The target is a chalcone isomerase-like protein from Ferrimonas, possibly a single domain of it: MVSSTLVALSLVLSQASPLAALQPVGETRLKVLWFEVYNARLYSHNGDYNGIQAPLALELEYLRDIDADDLVEKTREEWQRLGLYRADQSEPWLNRLSTLWPDVEKGDRLTLKLEPDHSAFYFNDQPLGRVDGGGFGLSFVAIWLHPEARYPKLRSQLIGD

The starting binder is a nanobody of 119 residues: QVQLVESGGGMVQPGGSLRLSCAASGFTFSNYEMSWVRRAPGKGPEWVSYINKDGSQKLYADSVKGRFTISRDNAKNTLYLQMNSLKPEDTALYYCARIDLFFQPNYYWGQGTQVTVSS

In silico complex, binder last:
Amino acid sequence: MVSSTLVALSLVLSQASPLAALQPVGETRLKVLWFEVYNARLYSHNGDYNGIQAPLALELEYLRDIDADDLVEKTREEWQRLGLYRADQSEPWLNRLSTLWPDVEKGDRLTLKLEPDHSAFYFNDQPLGRVDGGGFGLSFVAIWLHPEARYPKLRSQLIGD
Amino acid sequence: QVQLVESGGGMVQPGGSLRLSCAASGFTFSNYEMSWVRRAPGKGPEWVSYINKDGSQKLYADSVKGRFTISRDNAKNTLYLQMNSLKPEDTALYYCARIDLFFQPNYYWGQGTQVTVSS
């Protein structure tokens, strides 16, 4: 009984990587002055970037510790800067993120997989939770991929240019 | 609106000391990591020091390590830089900076305070 249960849980936890059906598009590393913040990697179904559309996956490998509350607040701030923030839409999304996201430590990976009708988060390749609806994932990856993203060089490297 | 006001600069002789202060307003100071950045005449910005939210982690550029000490008083919304054993190459305009190190960097800094180290 216990051994069978442990094997079943182990098999469920070891199911396919969130990136297994995707191909790498590009990668970059965010450095600010003398600080390294994260590595970022973008994936698509065939390795080409064709705009902000499903399916896409974005993996952030953090190179420093960051509190989850800071990540949520920075998401709000970036959506506001990009003109993508609407309180009736964005605040429910931000509240969902505050329940999903753990604090990250150096070496942790947070992955968003964008699907047509939802987005799924993975923490160190383990399922973390999802956000229903197609709009969240488009708005979230826009932080890096929008033409007006803060760091054009970072965007260029992510999209394989 | 984020505001950062630096003070405490001045003229000192080599080997002297100065203490810089930075008054912060327009944001919850205790929720943000802070830095000191300097700009020598005709040079680009050079990072000097960093401090995390509660002051438990401090980092220094190699050029100032052992001579400068960053600190903060979250109750007073104030950042400090104690500068000892000053050298002529420390002459610069010193800025208090909030540098957001999350998704995309963003910078807030004040007008700076001038430090001049000369005979």
């Amino acid at each position: 009984m216990v051994s069978s249960t442990l094997v079943a849980l182990s098999l469920v936890l070891s199911q396919a990587s969130p990136l297994a059906a995707l191909q790498p598009v590009g990668e970059t590393r965010l450095k600010v002055l003398w600080f390294e913040v994260y590595n970022a990697r973008l994936y698509s179904h065939n390795g080409d970037y064709n705009g902000i559309q499903a399916p896409l996956a974005l993996e952030l490998e953090y190179l420093r510790d960051i509190d989850a509350d800071d990540l949520v607040e920075k998401t709000r701030e970036e959506w506001q800067r990009l003109g993508l923030y609407r309180a009736d839409q964005s605040e429910p999304w931000l509240n969902r993120l505050s329940t999903l996201w753990p604090d990250v430590e150096k070496g942790d990976r947070l992955t968003l997989k964008l699907e047509p009708d939802h987005s799924a988060f993975y923490f160190n390749d383990q399922p973390l939770g999802r956000v229903d609806g197609g709009g969240f994932g488009l708005s979230f990856v826009a932080i890096w991929l929008h033409p007006e993203a803060r760091y054009p060089k970072l965007r260029s490297q992510l999209i394989g240019d | 609106q984020v505001q950062l006001v630096e003070s405490g600069g001045g003229m000192v002789q080599p080997g002297g000391s100065l203490r810089l202060s930075c008054a912060a307003s327009g944001f919850t100071f205790s929720n943000y990591e802070m830095s000191w950045v300097r700009r020598a005449p005709g040079k680009g910005p050079e990072w000097v020091s960093y401090i995390n939210k509660d002051g438990s982690q401090k980092l220094y550029a190699d050029s100032v390590k052992g001579r400068f000490t960053i600190s903060r008083d979250n109750a007073k919304n104030t950042l400090y830089l104690q500068m000892n054993s000053l050298k002529p190459e420390d002459t610069a305009l010193y800025y208090c900076a909030r540098i957001d190190l999350f998704f995309q960097p963003n910078y807030y800094w004040g007008q700076g305070t001038q430090v001049t180290v000369s005979s």

The nanobody's CDR3 loop lies between a helical wall of the target (Leu71, Lys74, Thr75, Ile143, Trp144) and strands carrying Val32, Phe35 and Tyr38, with the target's Arg150 and Tyr151 alongside. Binder Trp47 covers target Leu33, Trp34 and Phe35, while binder Glu33 pairs with target Arg64, and binder Lys53 with target Asp67 and Asp70. Numbering runs sequentially along each chain, without an antibody scheme, and every change is in the binder. All structures and binding effects here are computed rather than measured, so they may be mistaken.

The first design makes the change F103L in CDR3. Phe103 sits among the target's Leu60, Leu71, Lys74, Thr75, Ile143 and Trp144, and its backbone hydrogen bonds to target Tyr38. The change is predicted to improve binding. Leucine keeps that bond and most of the packing, though it no longer reaches Leu60 or Leu71. A smaller hydrophobic side chain may let the loop settle more comfortably, since neighboring Gln104 gains a hydrogen bond to the backbone of target Ile143. This design becomes the parent sequence, the best so far and the basis for further changes.

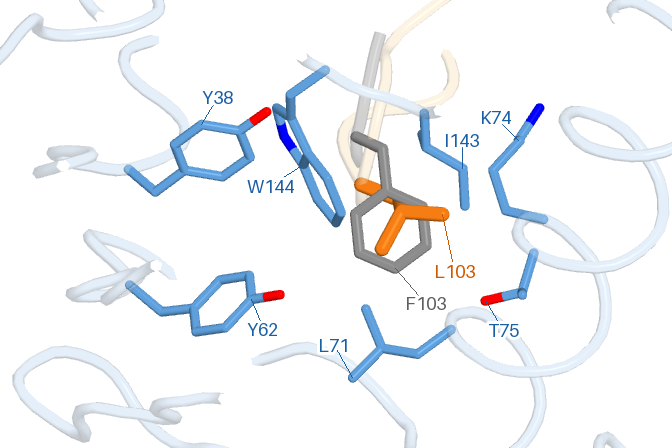
F103L, with the old side chain in gray, the new one in orange, and target residues including Tyr38, Leu71 and Trp144 in blue. The close-ups each come from a single predicted structure, whose polar contacts are dashed; the text counts only contacts that most of the models share.

N106S shortens a CDR3 asparagine that leans against target Arg150 and hydrogen bonds to it. The design ranks better and becomes the parent sequence. Serine gives up Arg150 and bonds to target Lys74 instead, which suggests that the lysine is the more useful partner for this position.

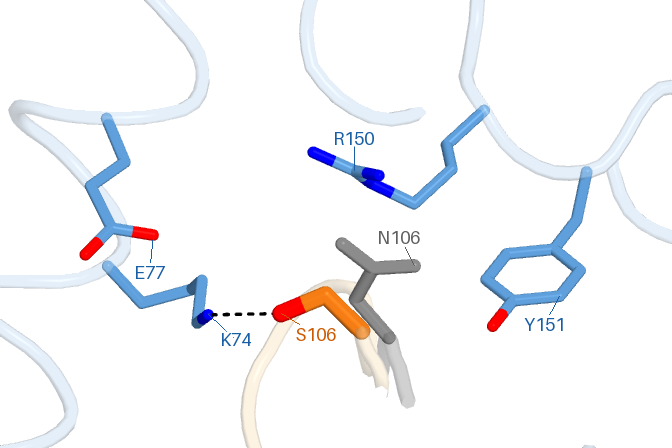
N106S beside target Lys74, Glu77, Arg150 and Tyr151.

L103R puts a long, positive side chain where leucine contacts target Lys74, Thr75, Ile143 and Trp144. It is computed to be strongly unfavorable, and no reliable binding arrangement emerges. The likely difficulty is burying a charge in a largely nonpolar pocket, next to a lysine of the same sign.

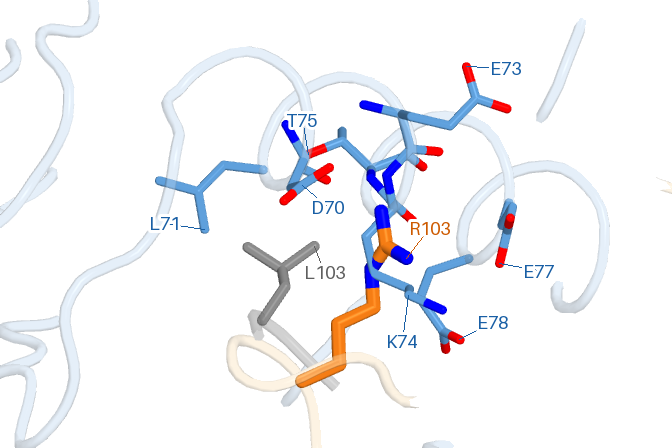
L103R laid onto the parent's pose, near target Leu71, Lys74, Thr75 and Glu78.

Q104S+P105F alters two CDR3 neighbors. Gln104 touches target Glu78, Ile143 and Arg150, while Pro105 rests on target Leu30, Val32, Val37 and Tyr151. The pair ranks far worse than the parent sequence, leaving the nanobody's position uncertain. Serine may be too short for glutamine's bond to the Ile143 backbone, and phenylalanine adds bulk while removing proline's restraint on the loop. Either could be responsible.

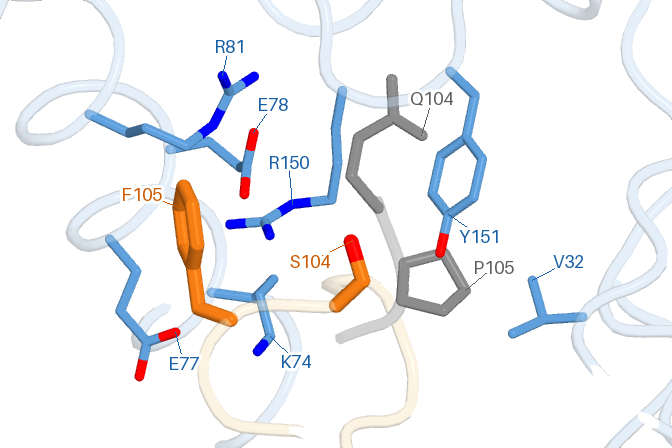
Q104S+P105F overlaid on the parent's pose, with target Val32, Glu78, Arg150 and Tyr151.

In L101M+Q104E, methionine replaces a CDR3 leucine lying against target Phe35, Val37 and Arg64, and glutamate replaces the glutamine beside target Glu78 and Ile143. This design is predicted to bind much more weakly. Its contacts cannot be read with confidence, but glutamate cannot donate a hydrogen bond to a backbone carbonyl and might be repelled by Glu78. The more flexible methionine may carry its own cost.

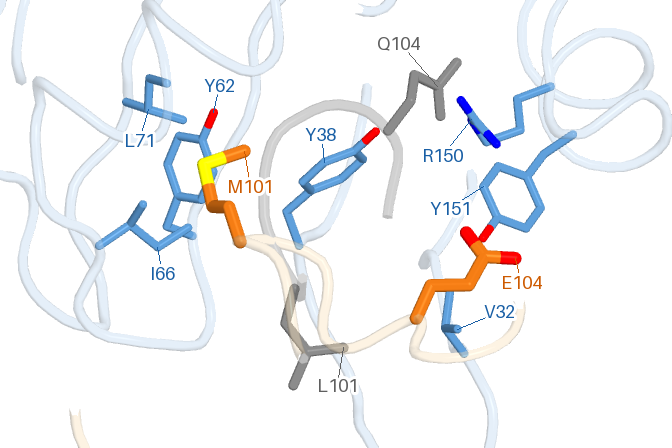
L101M+Q104E placed on the parent's pose, with target Val32, Tyr38, Ile66 and Arg150.

F102R+S106G exchanges the CDR3 ring that covers target Ile66, Asp70 and Lys74 for arginine, and removes the serine hydroxyl that bonds to Lys74. Together they are predicted to impair binding severely, and the complex has no well-defined geometry. Plausibly, Lys74 loses two partners and acquires a positive neighbor, while glycine loosens the loop.

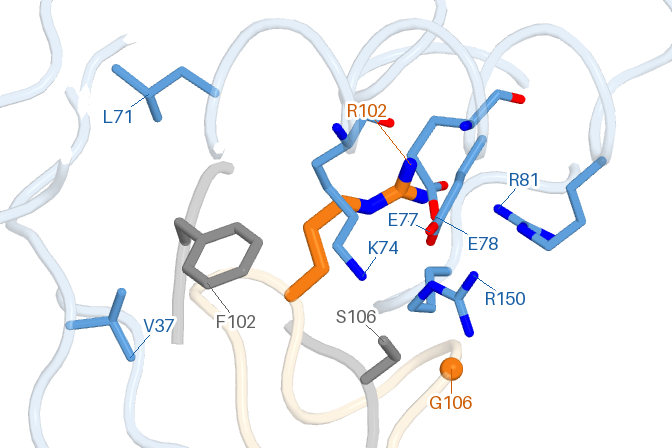
F102R+S106G on the parent's pose, near target Leu71, Lys74, Glu77 and Arg150.

L103G removes the side chain that sits against target Lys74, Thr75, Ile143 and Trp144. The design ranks far worse, with no dependable placement on the target. Glycine could in principle still make the backbone bond to target Tyr38, so the loss probably reflects an empty pocket, a floppier loop, or both.

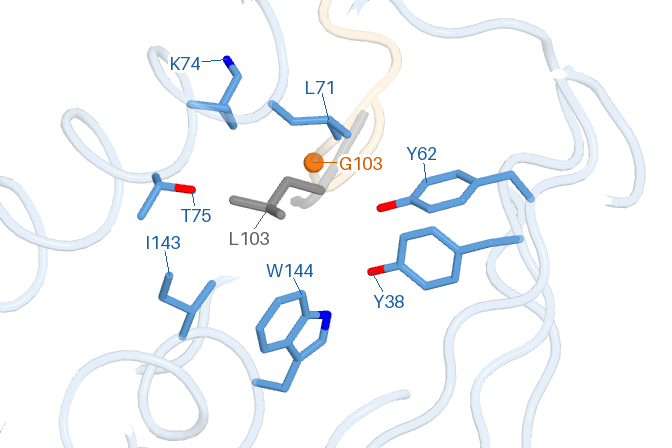
L103G among target Tyr38, Leu71, Thr75, Ile143 and Trp144.

Q104Y+S106H brings rings to two positions that hydrogen bond to the target, Gln104 to the Ile143 backbone and Ser106 to Lys74. The combination is computed to be highly unfavorable. There is no trustworthy model of its interface, although larger, stiffer side chains would probably struggle to reproduce those bonds in the same space.

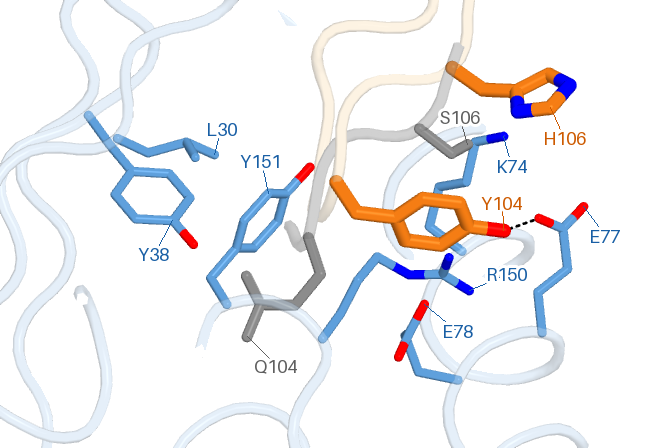
Q104Y+S106H with target Lys74, Glu78, Arg150 and Tyr151.

L103D offers a negative side chain of roughly leucine's shape to the pocket formed by target Lys74, Thr75, Ile143 and Trp144. The nanobody is predicted to bind far more weakly. It shifts on the target, and Asp103 forms salt bridges with Lys74 and Arg150 while approaching the target's negative Glu77. Binder Asp100 loses its own bridge to Lys74. The new charge pairs apparently cannot repay the lost hydrophobic packing.

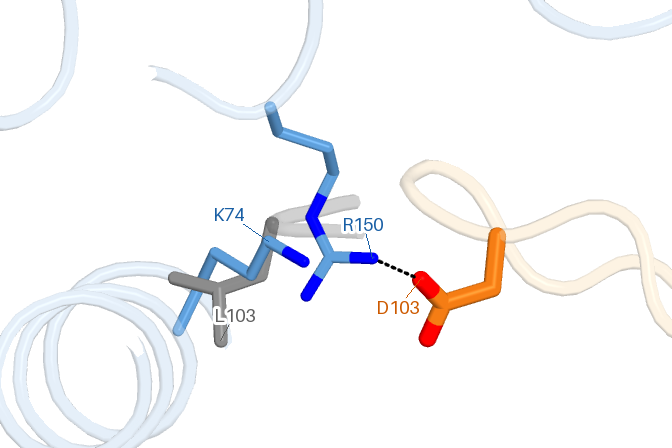
L103D with target Lys74 and Arg150, the parent binder laid onto the new pose.

S106A deletes only the hydroxyl through which Ser106 bonds to target Lys74. It ranks worse than the parent sequence. Alanine makes just glancing contact with the target's Lys74, Arg150 and Tyr151. Because the two side chains are so close in size, the comparison suggests that the hydrogen bond itself matters.

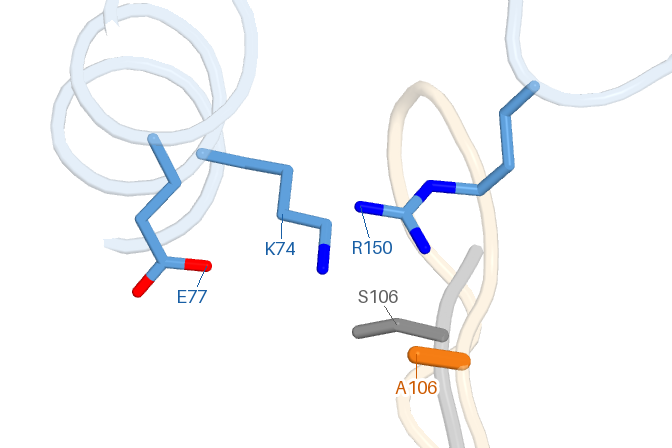
S106A near target Lys74, Glu77 and Arg150.

S106W replaces that same partner of target Lys74 with the largest side chain available. This change is computed to be unfavorable. Tryptophan lies against target Arg150 and Tyr151, but the lysine bond disappears and binder Pro105 loses its packing with Tyr151. The added surface seems to be worth less than the contacts it displaces.

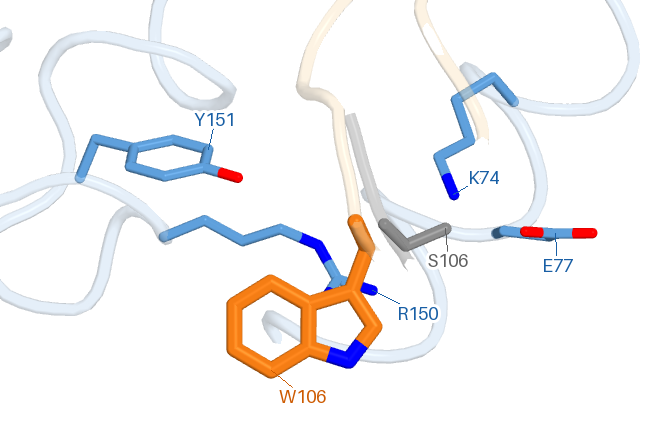
S106W alongside target Lys74, Glu77, Arg150 and Tyr151.

I99L moves the branch point of a CDR3 side chain that touches target Leu33 and Phe35. The design is predicted to bind more tightly, and I99L joins F103L and N106S in the parent sequence. Leu99 retains only Phe35, while binder Leu101 trades target Val37 for Val32. These contacts do not clearly explain the gain, though branching farther from the backbone may ease the loop's fit.

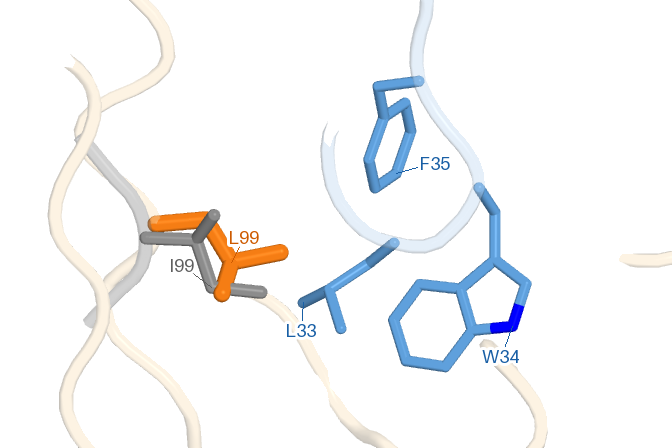
I99L next to target Leu33, Trp34 and Phe35.

D100E+L103F lengthens the CDR3 aspartate that forms a salt bridge with target Lys74, and restores phenylalanine where Leu103 now meets target Leu71, Lys74, Thr75, Ile143 and Trp144. The result ranks far worse and yields no convincing complex. Phenylalanine has already ranked below leucine here, and the longer acid may misalign the salt bridge, but their shares of the loss cannot be separated.

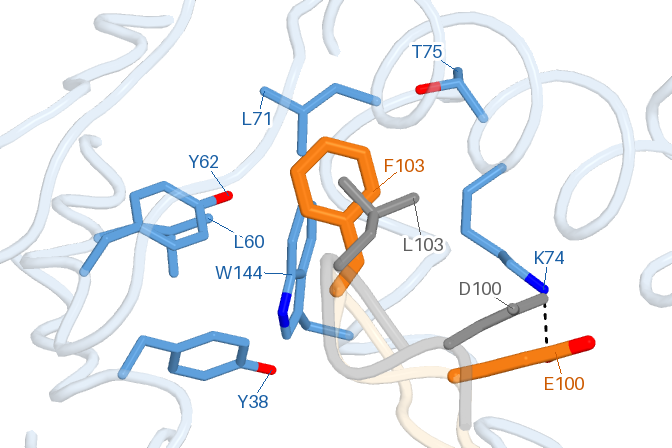
D100E+L103F with target Tyr38, Leu60, Leu71, Lys74 and Trp144.

N31S changes a CDR1 residue at the rim of the interface, where asparagine only grazes target Asp70. It is predicted to impair binding greatly. Serine grazes Asp70 too. Elsewhere, binder Pro45 loses a backbone hydrogen bond to target Trp34 and binder Pro105 loses packing with target Tyr151, while binder Tyr50 gains target Phe35. Nothing at position 31 itself accounts for so large an effect.

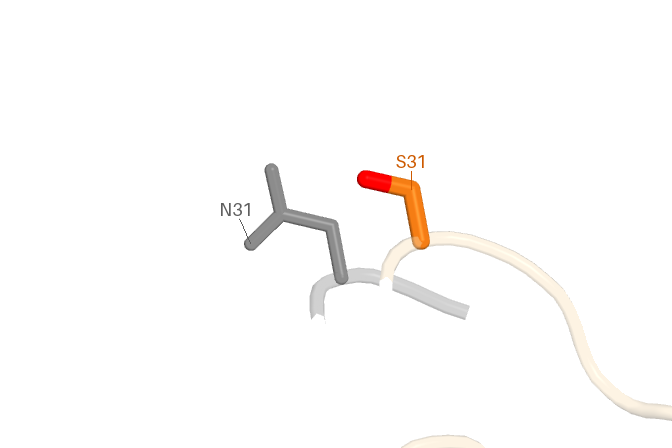
N31S, with no target residue close enough to be drawn.

F102W+Y107V enlarges one CDR3 ring and removes another. Phe102 lies over target Ile66, Asp70 and Lys74, and Tyr107 against target Val32 and Leu33. The pair is computed to be favorable, and both changes enter the parent sequence. Trp102 keeps the same packing partners and adds a hydrogen bond to the Asp70 backbone, which phenylalanine's ring cannot make. Val107 keeps Leu33, and binder Arg98 no longer sits near the like charge of target Lys74. The new bond is an appealing explanation, but neither change is tested alone.

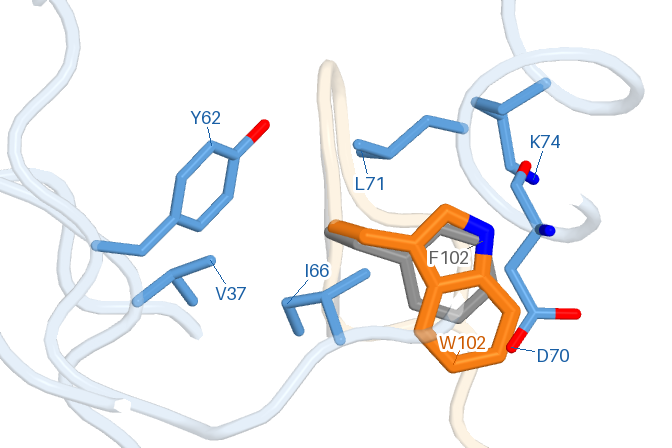
F102W with target Tyr62, Ile66, Asp70 and Lys74.

D100Q+Q104Y neutralizes the aspartate that pairs with target Lys74 near Glu77, and puts tyrosine in place of the glutamine bonded to target Ile143. This design is predicted to bind much more weakly. Gln100 hydrogen bonds to target Asp69, and Tyr104 contacts target Glu78, Ile143 and Trp144 without the backbone bond. The nanobody shifts, so that its Glu33 loses target Arg64 and its Lys53 exchanges target Asp67 and Asp70 for Asp69. One or both of the original residues probably help keep the wider interface aligned.

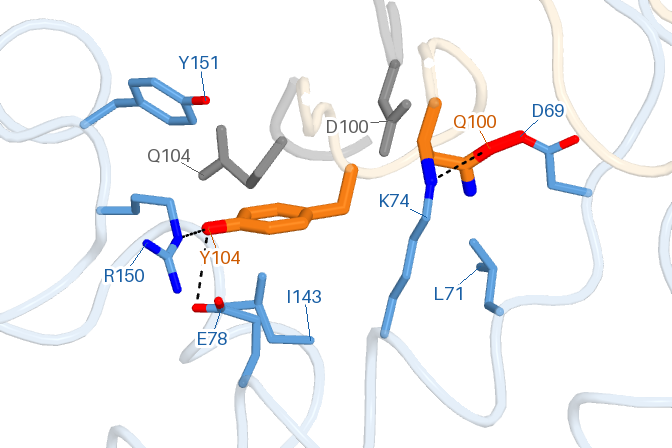
D100Q+Q104Y with target Asp69, Lys74, Glu78 and Ile143.

The best design overall carries I99L+F102W+F103L+N106S+Y107V. It ranks far better than the start, and its interface is predicted with confidence. Its sequence is: QVQLVESGGGMVQPGGSLRLSCAASGFTFSNYEMSWVRRAPGKGPEWVSYINKDGSQKLYADSVKGRFTISRDNAKNTLYLQMNSLKPEDTALYYCARLDLWLQPSVYWGQGTQVTVSS

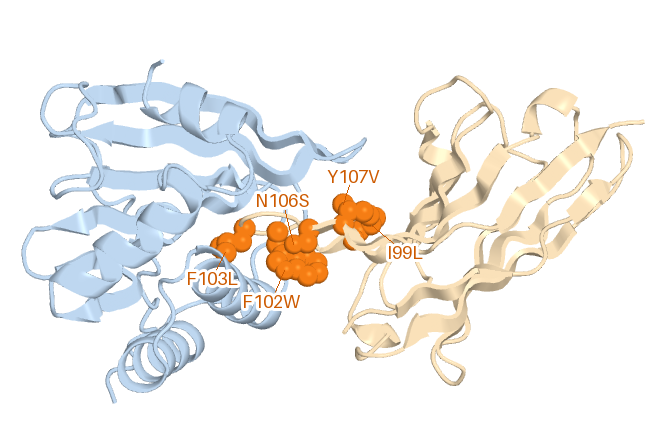
The whole final complex, with the target in pale blue, the binder in pale orange, and side chains that differ from the start as orange spheres.

The predictions favor a binder whose CDR3 combines hydrophobic packing with a few well-placed polar groups. At position 103 they prefer leucine for the target pocket around Leu71, Ile143 and Trp144, with phenylalanine behind it and arginine, aspartate and glycine far behind. Leucines at 99 and 101 cover target Phe35, and Pro105 fits against target Leu30, Val32 and Tyr151. Position 102 appears to suit an aromatic ring over target Ile66 and Asp70, with tryptophan ranking best in combination with valine at 107.

Among the polar positions, the favored design holds target Lys74 with both Asp100 and a small hydroxyl at 106, and uses Gln104 to reach the backbone of target Ile143. Outside CDR3, it keeps Asn31, the salt bridges from Glu33 and Lys53, and framework packing against target Leu33, Trp34 and Phe35. The predictions argue against charging or emptying the pocket at 103, and against trading the hydroxyl at 106 for a methyl group or a bulky ring. They also advise caution at 100, 101, 104 and 105, although the evidence there comes only from paired changes.